Student: The target is an acyltransferase from Alphaproteobacteria: MSPIARLVKWALATYFRLQGWSVEGQAPASRKFVVIAAPHTSNWDFVYFIGAADALHLNLSFMGKASLFRWPFAGIMRDLGGVPIDRSQSRDTVSVMAEEFSRRDEFMLTIAPEGTRGKARQWKTGFYNIALKAGVPMVCGMMDYRRKVVSLGEAIMASGDYEKDMVKLAAIYQSCSPKYPERATTFQG

The starting minibinder is: GEEEEADEEEAEVDRLYRRIRRLARRGEVPPLLWRTFAYFYGLYKFVRRDEKPALAEGADDAEIHLIKGLEQMALVGLAFMTIAIRRAMARRQ

Structure prediction before any mutation:
């Protein structure tokens, strides 16, 4: 990891602590899993993501559009855990990420599943299909702005029955306080 | 509103960059601190060029938050490096 990336991680970890944030929970023993990052309602979530990963001693990864990986910043983006995605390719992201899980000895891919569908916010299913195809656990990553805590919850294996698995996920996330609650996904649990 | 505030912020960042660059050209800024500061400034400008096209193209919420989060990261880096530079300059007096 480059000296610049170490400085960035140190600075963001320091900022995380100075803002009163802490971490709770622990990652599963597995070195390969999907972290569900929810609720994700603020630009500051990424900044605190880097700080939380340092506090948990985890090498978390995130997907970013390929243009962010242009010279001269490709190195720091990769050192921060960025994985480029290229939507212009014919291959889907689920297959590409599942292959990435098979190629690496350690891969902790963080996915923010929230998005807009029509006029309502609801979770996209990409995180679930990646975890299912790769055969790795899903770990609930929770960001609670009221308590200023980033926590890792129970690891859940995708059963193939999305609705059944979502009942468990919804129960875990219902207590979280996002930075902008009006932007958070509302679960029907 | 938000676009005007962002443009004003960028103008302030640009003025800061020019001020620090001037000091570095005079040899008043340790070279490592200057290079690191300039790197964060370059990252800030790089991300801002991507931010506008992504918003205009209707990028999804996760992509918008990532781009703006990277911008905030660069601003934090710039703030820390500015403090480090000022402290280093004060020690030389």
């Amino acid at each position: 990891m480059s000296p610049i990336a170490r400085l960035v991680k140190w600075a963001l970890a320091t900022y995380f602590r100075l803002q009163g944030w802490s971490v709770e929970g622990q990652a599963p023993a597995s070195r390969k899993f999907v972290v569900i990052a929810a609720p994700h309602t603020s630009n500051w979530d990424f900044v605190y993501f880097i700080g939380a990963a340092d506090a948990l001693h985890l090498n978390l990864s995130f997907m970013g559009k390929a243009s962010l990986f242009r010279w001269p910043f490709a190195g720091i983006m990769r050192d921060l855990g960025g994985v480029p995605i290229d939507r212009s390719q014919s291959r889907d992201t689920v297959s590409v990420m599942a292959e990435e899980f098979s190629r690496r000895d350690e891969f902790m891919l963080t996915i923010a599943p929230e998005g807009t569908r029509g006029k309502a916010r609801q979770w996209k299913t990409g995180f679930y299909n990646i975890a299912l195809k790769a055969g790795v656990p899903m770990v609930c990553g929770m960001m609670d702005y009221r308590r200023k805590v980033v926590s890792l919850g129970e690891a859940i294996m995708a059963s193939g029955d999305y609705e059944k698995d979502m009942v468990k996920l919804a129960a875990i996330y219902q207590s979280c306080s996002p930075k902008y609650p009006e932007r958070a996904t509302t679960f029907q649990g | 509103g938000e676009e005007e505030e962002a443009d004003e912020e960028e103008a302030e960042v640009d003025r800061l960059y020019r001020r620090i660059r001037r000091l570095a050209r005079r040899g008043e800024v340790p070279p490592l601190l200057w290079r690191t500061f300039a790197y964060f400034y370059g990252l800030y400008k790089f991300v801002r060029r991507d931010e506008k096209p992504a918003l205009a193209e209707g990028a999804d919420d996760a992509e918008i938050h990532l781009i703006k989060g990277l911008e905030q990261m660069a601003l934090v880096g710039l703030a820390f490096m500015t403090i480090a530079i000022r402290r280093a300059m004060a020690r030389r007096q």

Tutor: All structures and binding effects here are computed, and confirming them would take experiments.

Student: Binder H65 lies against target H40, T41 and S42 and hydrogen-bonds to N43. Is H65Y predicted to be a better, worse or equivalent binder?

Tutor: A worse binder, by prediction. The variant has no reliable pose, but tyrosine may be too large to sit against this target loop. The starting design remains the template, the best so far, on which each substitution is made.

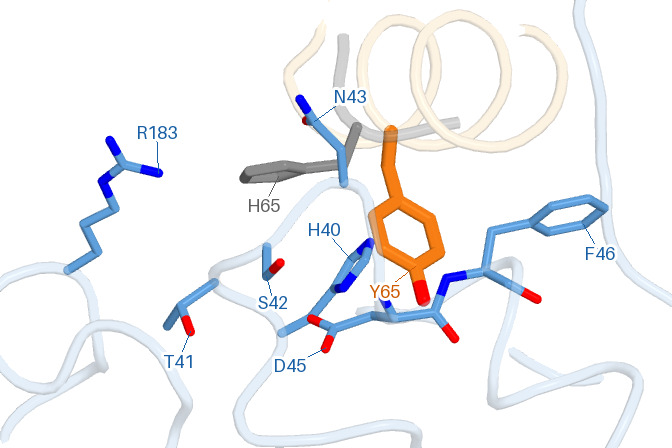
H65Y laid onto the template's pose, with the old side chain gray, the new one orange and target residues, including H40, T41, S42 and N43, blue. Dashes in these pictures mark polar contacts in a single prediction; the text goes by what most predictions agree on, which may be fewer bonds.

Student: Binder F46 rests on target L68, R70 and F73. How does the F46D design bind compared with the template?

Tutor: It is predicted to bind more weakly, and its placement is uncertain. A short, charged aspartate probably cannot replace the ring's hydrophobic packing, even with target R70 nearby.

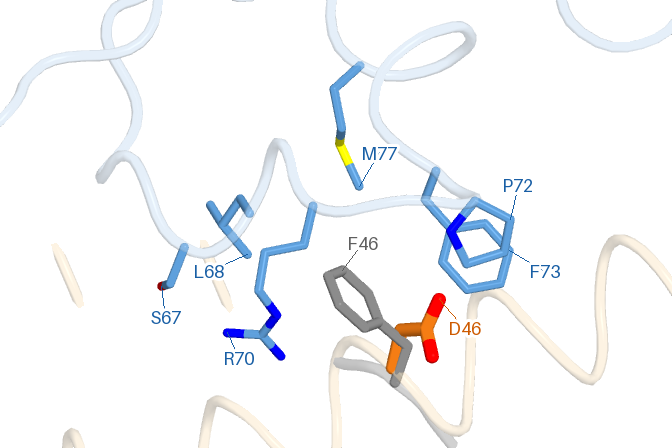
F46D laid onto the template's pose, with target L68, R70 and F73.

Student: Binder G69 only grazes target N43, F46 and V47. Does G69Y bring stronger binding?

Tutor: No, predicted binding weakens greatly, and no dependable pose emerges. Glycine probably lets binder helix 3 approach the target closely, leaving no room for a ring.

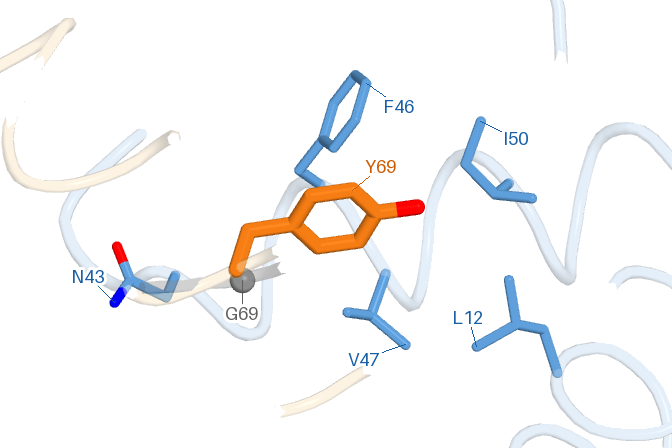
G69Y with target N43, F46 and V47.

Student: Binder D50, in helix 2, forms a salt bridge with target R70. Is D50E better, worse or equivalent?

Tutor: A far better binder in the prediction, and it becomes the template. E50 keeps that bridge, adds another to target K65, hydrogen-bonds to S67 and lies against L68, while binder H65 loses its packing against target S42. The extra methylene likely carries the same charge within reach of more partners.

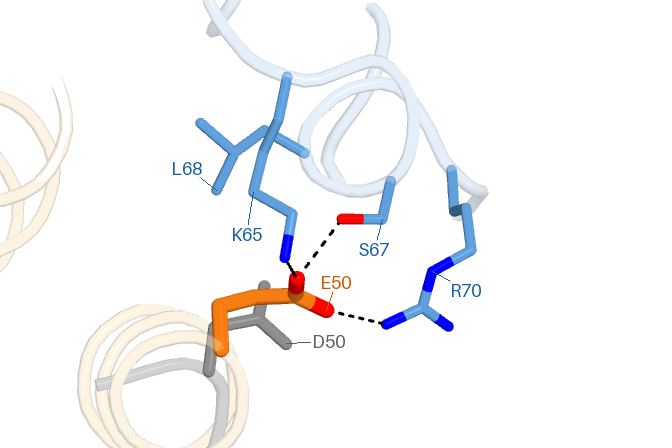
D50E with target K65, S67, L68 and R70.

Student: Binder G42, also in helix 2, hardly meets target F73. How does G42R compare with the template?

Tutor: It is expected to bind about as the template does, so it is not kept. Arginine also just brushes target F73, and binder H65 regains contact with target S42. The flexible side chain may simply bend away.

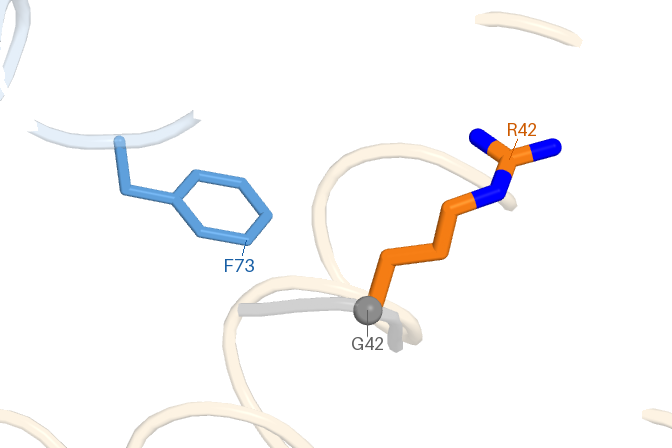
G42R with target F73.

Student: At that same glycine beside target F73, does G42I strengthen binding?

Tutor: No, modelled binding weakens. Isoleucine does pack against target F73, and binder H65 again meets target S42, but binder D61 loses contact with target G115. A side chain branched near the backbone may shift the fit where arginine can yield.

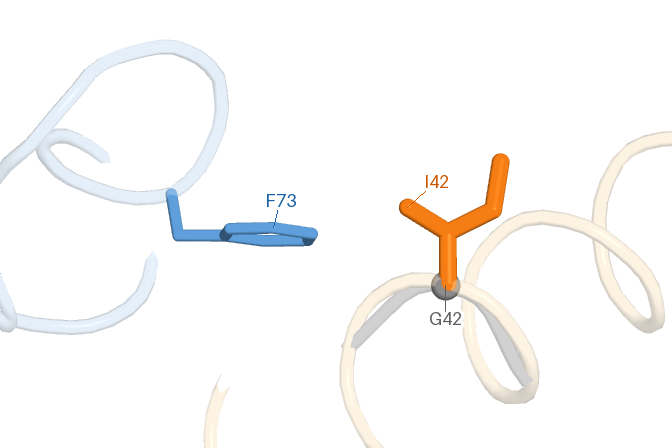
G42I with target F73.

Student: Binder A62, in helix 3, has only glancing contact with target A112 and E114. How do you rate A62R?

Tutor: As a far worse predicted binder, with no trustworthy pose. Alanine probably faces a tight space against this target loop, where arginine cannot fit despite the opposite charge on target E114.

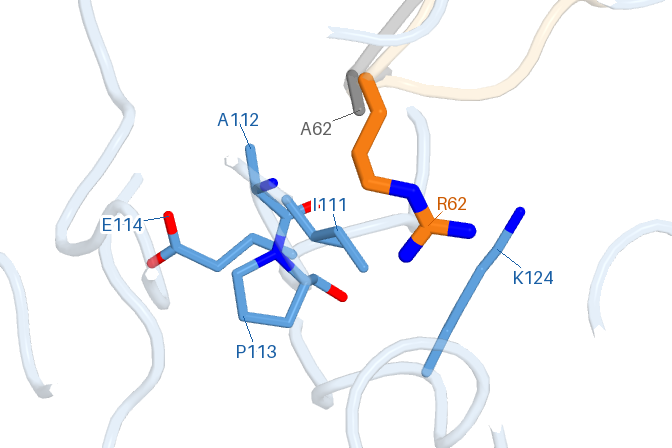
A62R laid onto the template's pose, with target A112, P113 and E114.

Student: Binder P53, in helix 2, scarcely reaches target K65. How does the P53K design bind?

Tutor: More tightly than the template, by prediction, so it is carried forward. Lysine only skims target K65 and S67, so contacts do not explain the gain. Removing proline, which lacks the backbone hydrogen-bond donor a helix uses, may steady helix 2.

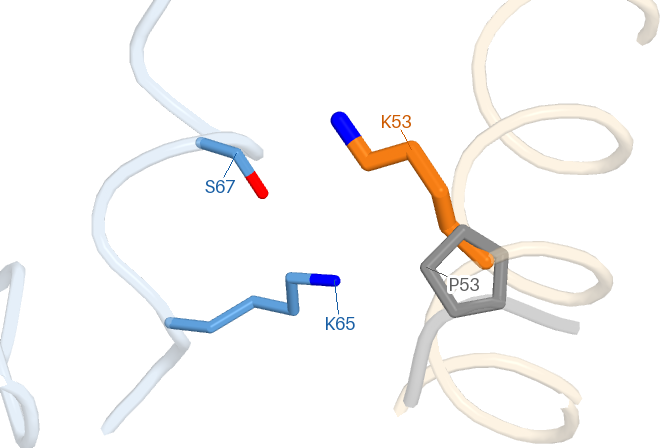
P53K with target K65 and S67.

Student: Binder D60, in a loop, makes a salt bridge with target K124. Does D60H give stronger binding?

Tutor: No, computed binding roughly matches the template's, and D60 stays. Histidine hydrogen-bonds to target K124, which may make up for the lost bridge.

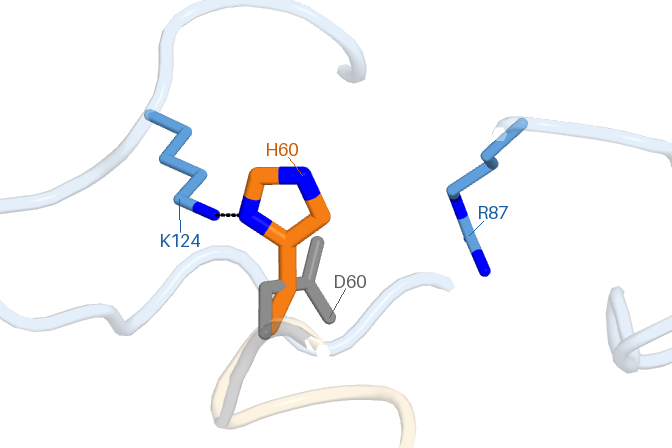
D60H with target R87 and K124.

Student: In the current template, binder H65 touches target H40 and S42, hydrogen-bonding to H40 and the backbone of S42. Is H65N better, worse or equivalent?

Tutor: About equivalent in the prediction, so the template stands. Asparagine retains only the packing against target H40, suggesting that those hydrogen bonds bring little net benefit.

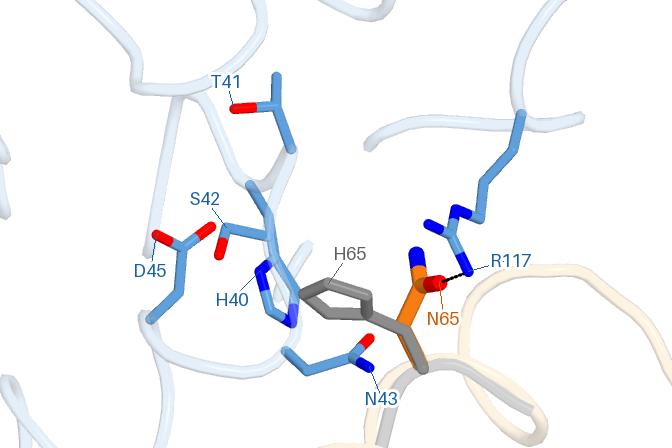
H65N with target H40, T41, S42 and N43.

Student: Binder F80, in helix 3, leans on target W10. How does F80Y compare?

Tutor: It is predicted to bind much like the template and is not adopted. Tyrosine lies against target A11 and Y15 and hydrogen-bonds to the backbone of A11. Binder Q72 gains contact with target V47, while binder F40 loses target L7. These changes may offset one another.

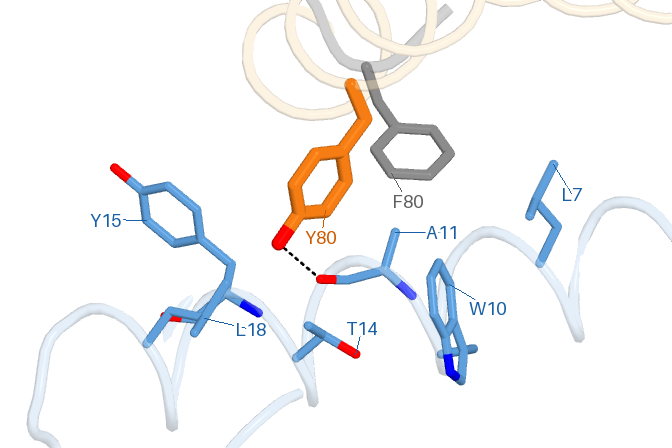
F80Y with target W10, A11 and Y15.

Student: Back at binder H65, with its hydrogen bonds to target H40 and S42, does H65L improve binding?

Tutor: No, expected binding is about the same, and histidine stays. Leucine packs against target H40, T41 and S42, and binder Q72 picks up target V47. With leucine and asparagine tolerated but tyrosine disfavored in the starting design, size seems to matter more here than polarity.

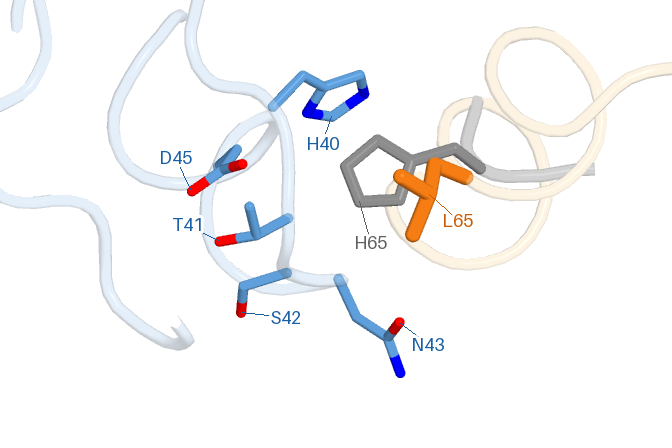
H65L with target H40, T41 and S42.

Student: F80V removes the binder ring that touches target W10. Better, worse or equivalent?

Tutor: Roughly equivalent by prediction, leaving the template unchanged. Valine makes only faint contact with target L7 and A11. Together with F80Y, this suggests that the position contributes little in this template.

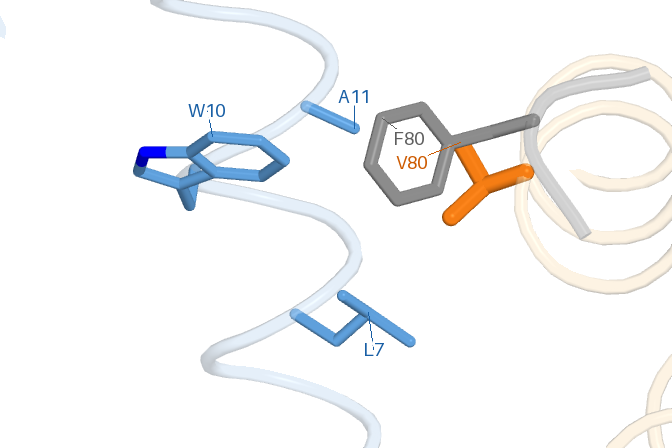
F80V with target L7, W10 and A11.

Student: Binder I67, in helix 3, lightly brushes target K65 and L68. How does I67T bind relative to the template?

Tutor: Far more weakly, the prediction says, so isoleucine stays. Threonine still grazes target L68, but packing is lost between binder E63 and target K65, binder L70 and target L68, and binder F80 and target W10. Binder D60 gains contacts with target T116, and binder D61 a salt bridge to target R121. Isoleucine may brace the binder's helices in a way that smaller, polar threonine cannot.

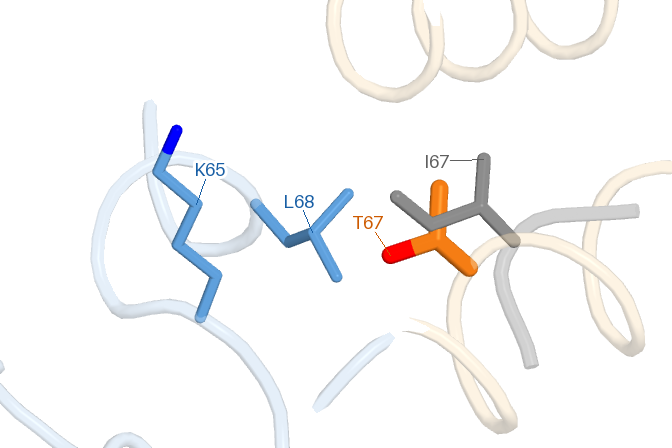
I67T with target K65 and L68.

Student: Binder G77, in helix 3, has no consistent contact with the target. Does G77M bring stronger binding?

Tutor: Yes, stronger binding is predicted, and this design becomes the template. Methionine reaches L7, V8 and A11 on a target helix. Binder I67 and Q72 gain packing against target L68 and V47 respectively, while binder F80 leaves target W10. Methionine likely fills a hydrophobic gap, and it also favors a helix more than glycine does.

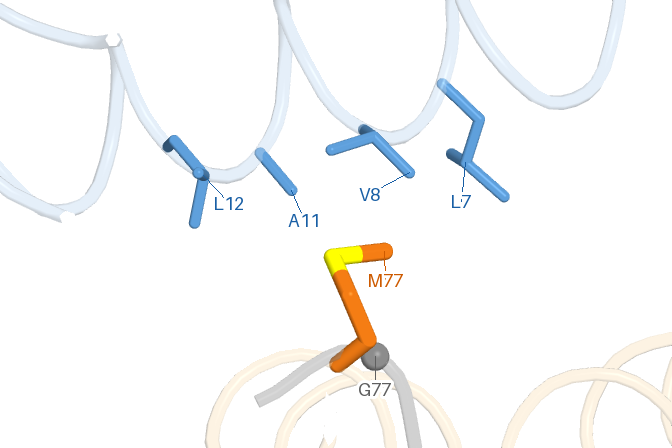
G77M with target L7, V8, A11 and L12.

Student: Which design is best overall?

Tutor: The one carrying D50E, P53K and G77M, predicted to bind far better than the start: GEEEEADEEEAEVDRLYRRIRRLARRGEVPPLLWRTFAYFYGLYKFVRREEKKALAEGADDAEIHLIKGLEQMALVMLAFMTIAIRRAMARRQ

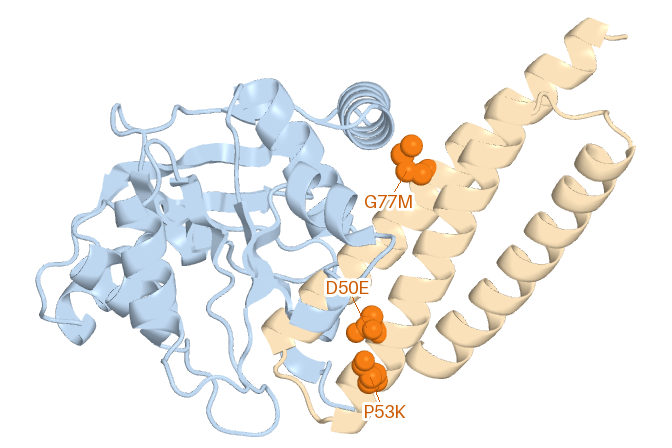
The final complex, with the target pale blue, the binder pale orange and the side chains changed by D50E, P53K and G77M as orange spheres.

Student: What does this target want from a binder?

Tutor: The predictions favor a broad hydrophobic face with acidic residues alongside. Binder Y39, L43 and F46 cover target F73; binder F40 and M77 cover target L7 and V8; and binder L66, L70 and M73 meet target F46. Of these, only binder positions 46 and 77 are probed by substitution, and both favor the large nonpolar option. At binder position 50, they favor glutamate, long enough to bridge target K65 and R70.

Elsewhere on the binder, they favor small residues at 62 and 69, hydrophobic isoleucine at 67, lysine over proline at 53 and a medium-sized side chain at 65, while 60 and 80 tolerate the alternatives tried. They disfavor bulk at 62 or 69, tyrosine at 65, isoleucine at 42, and trading the hydrophobic side chains at 46 or 67 for small polar or charged ones.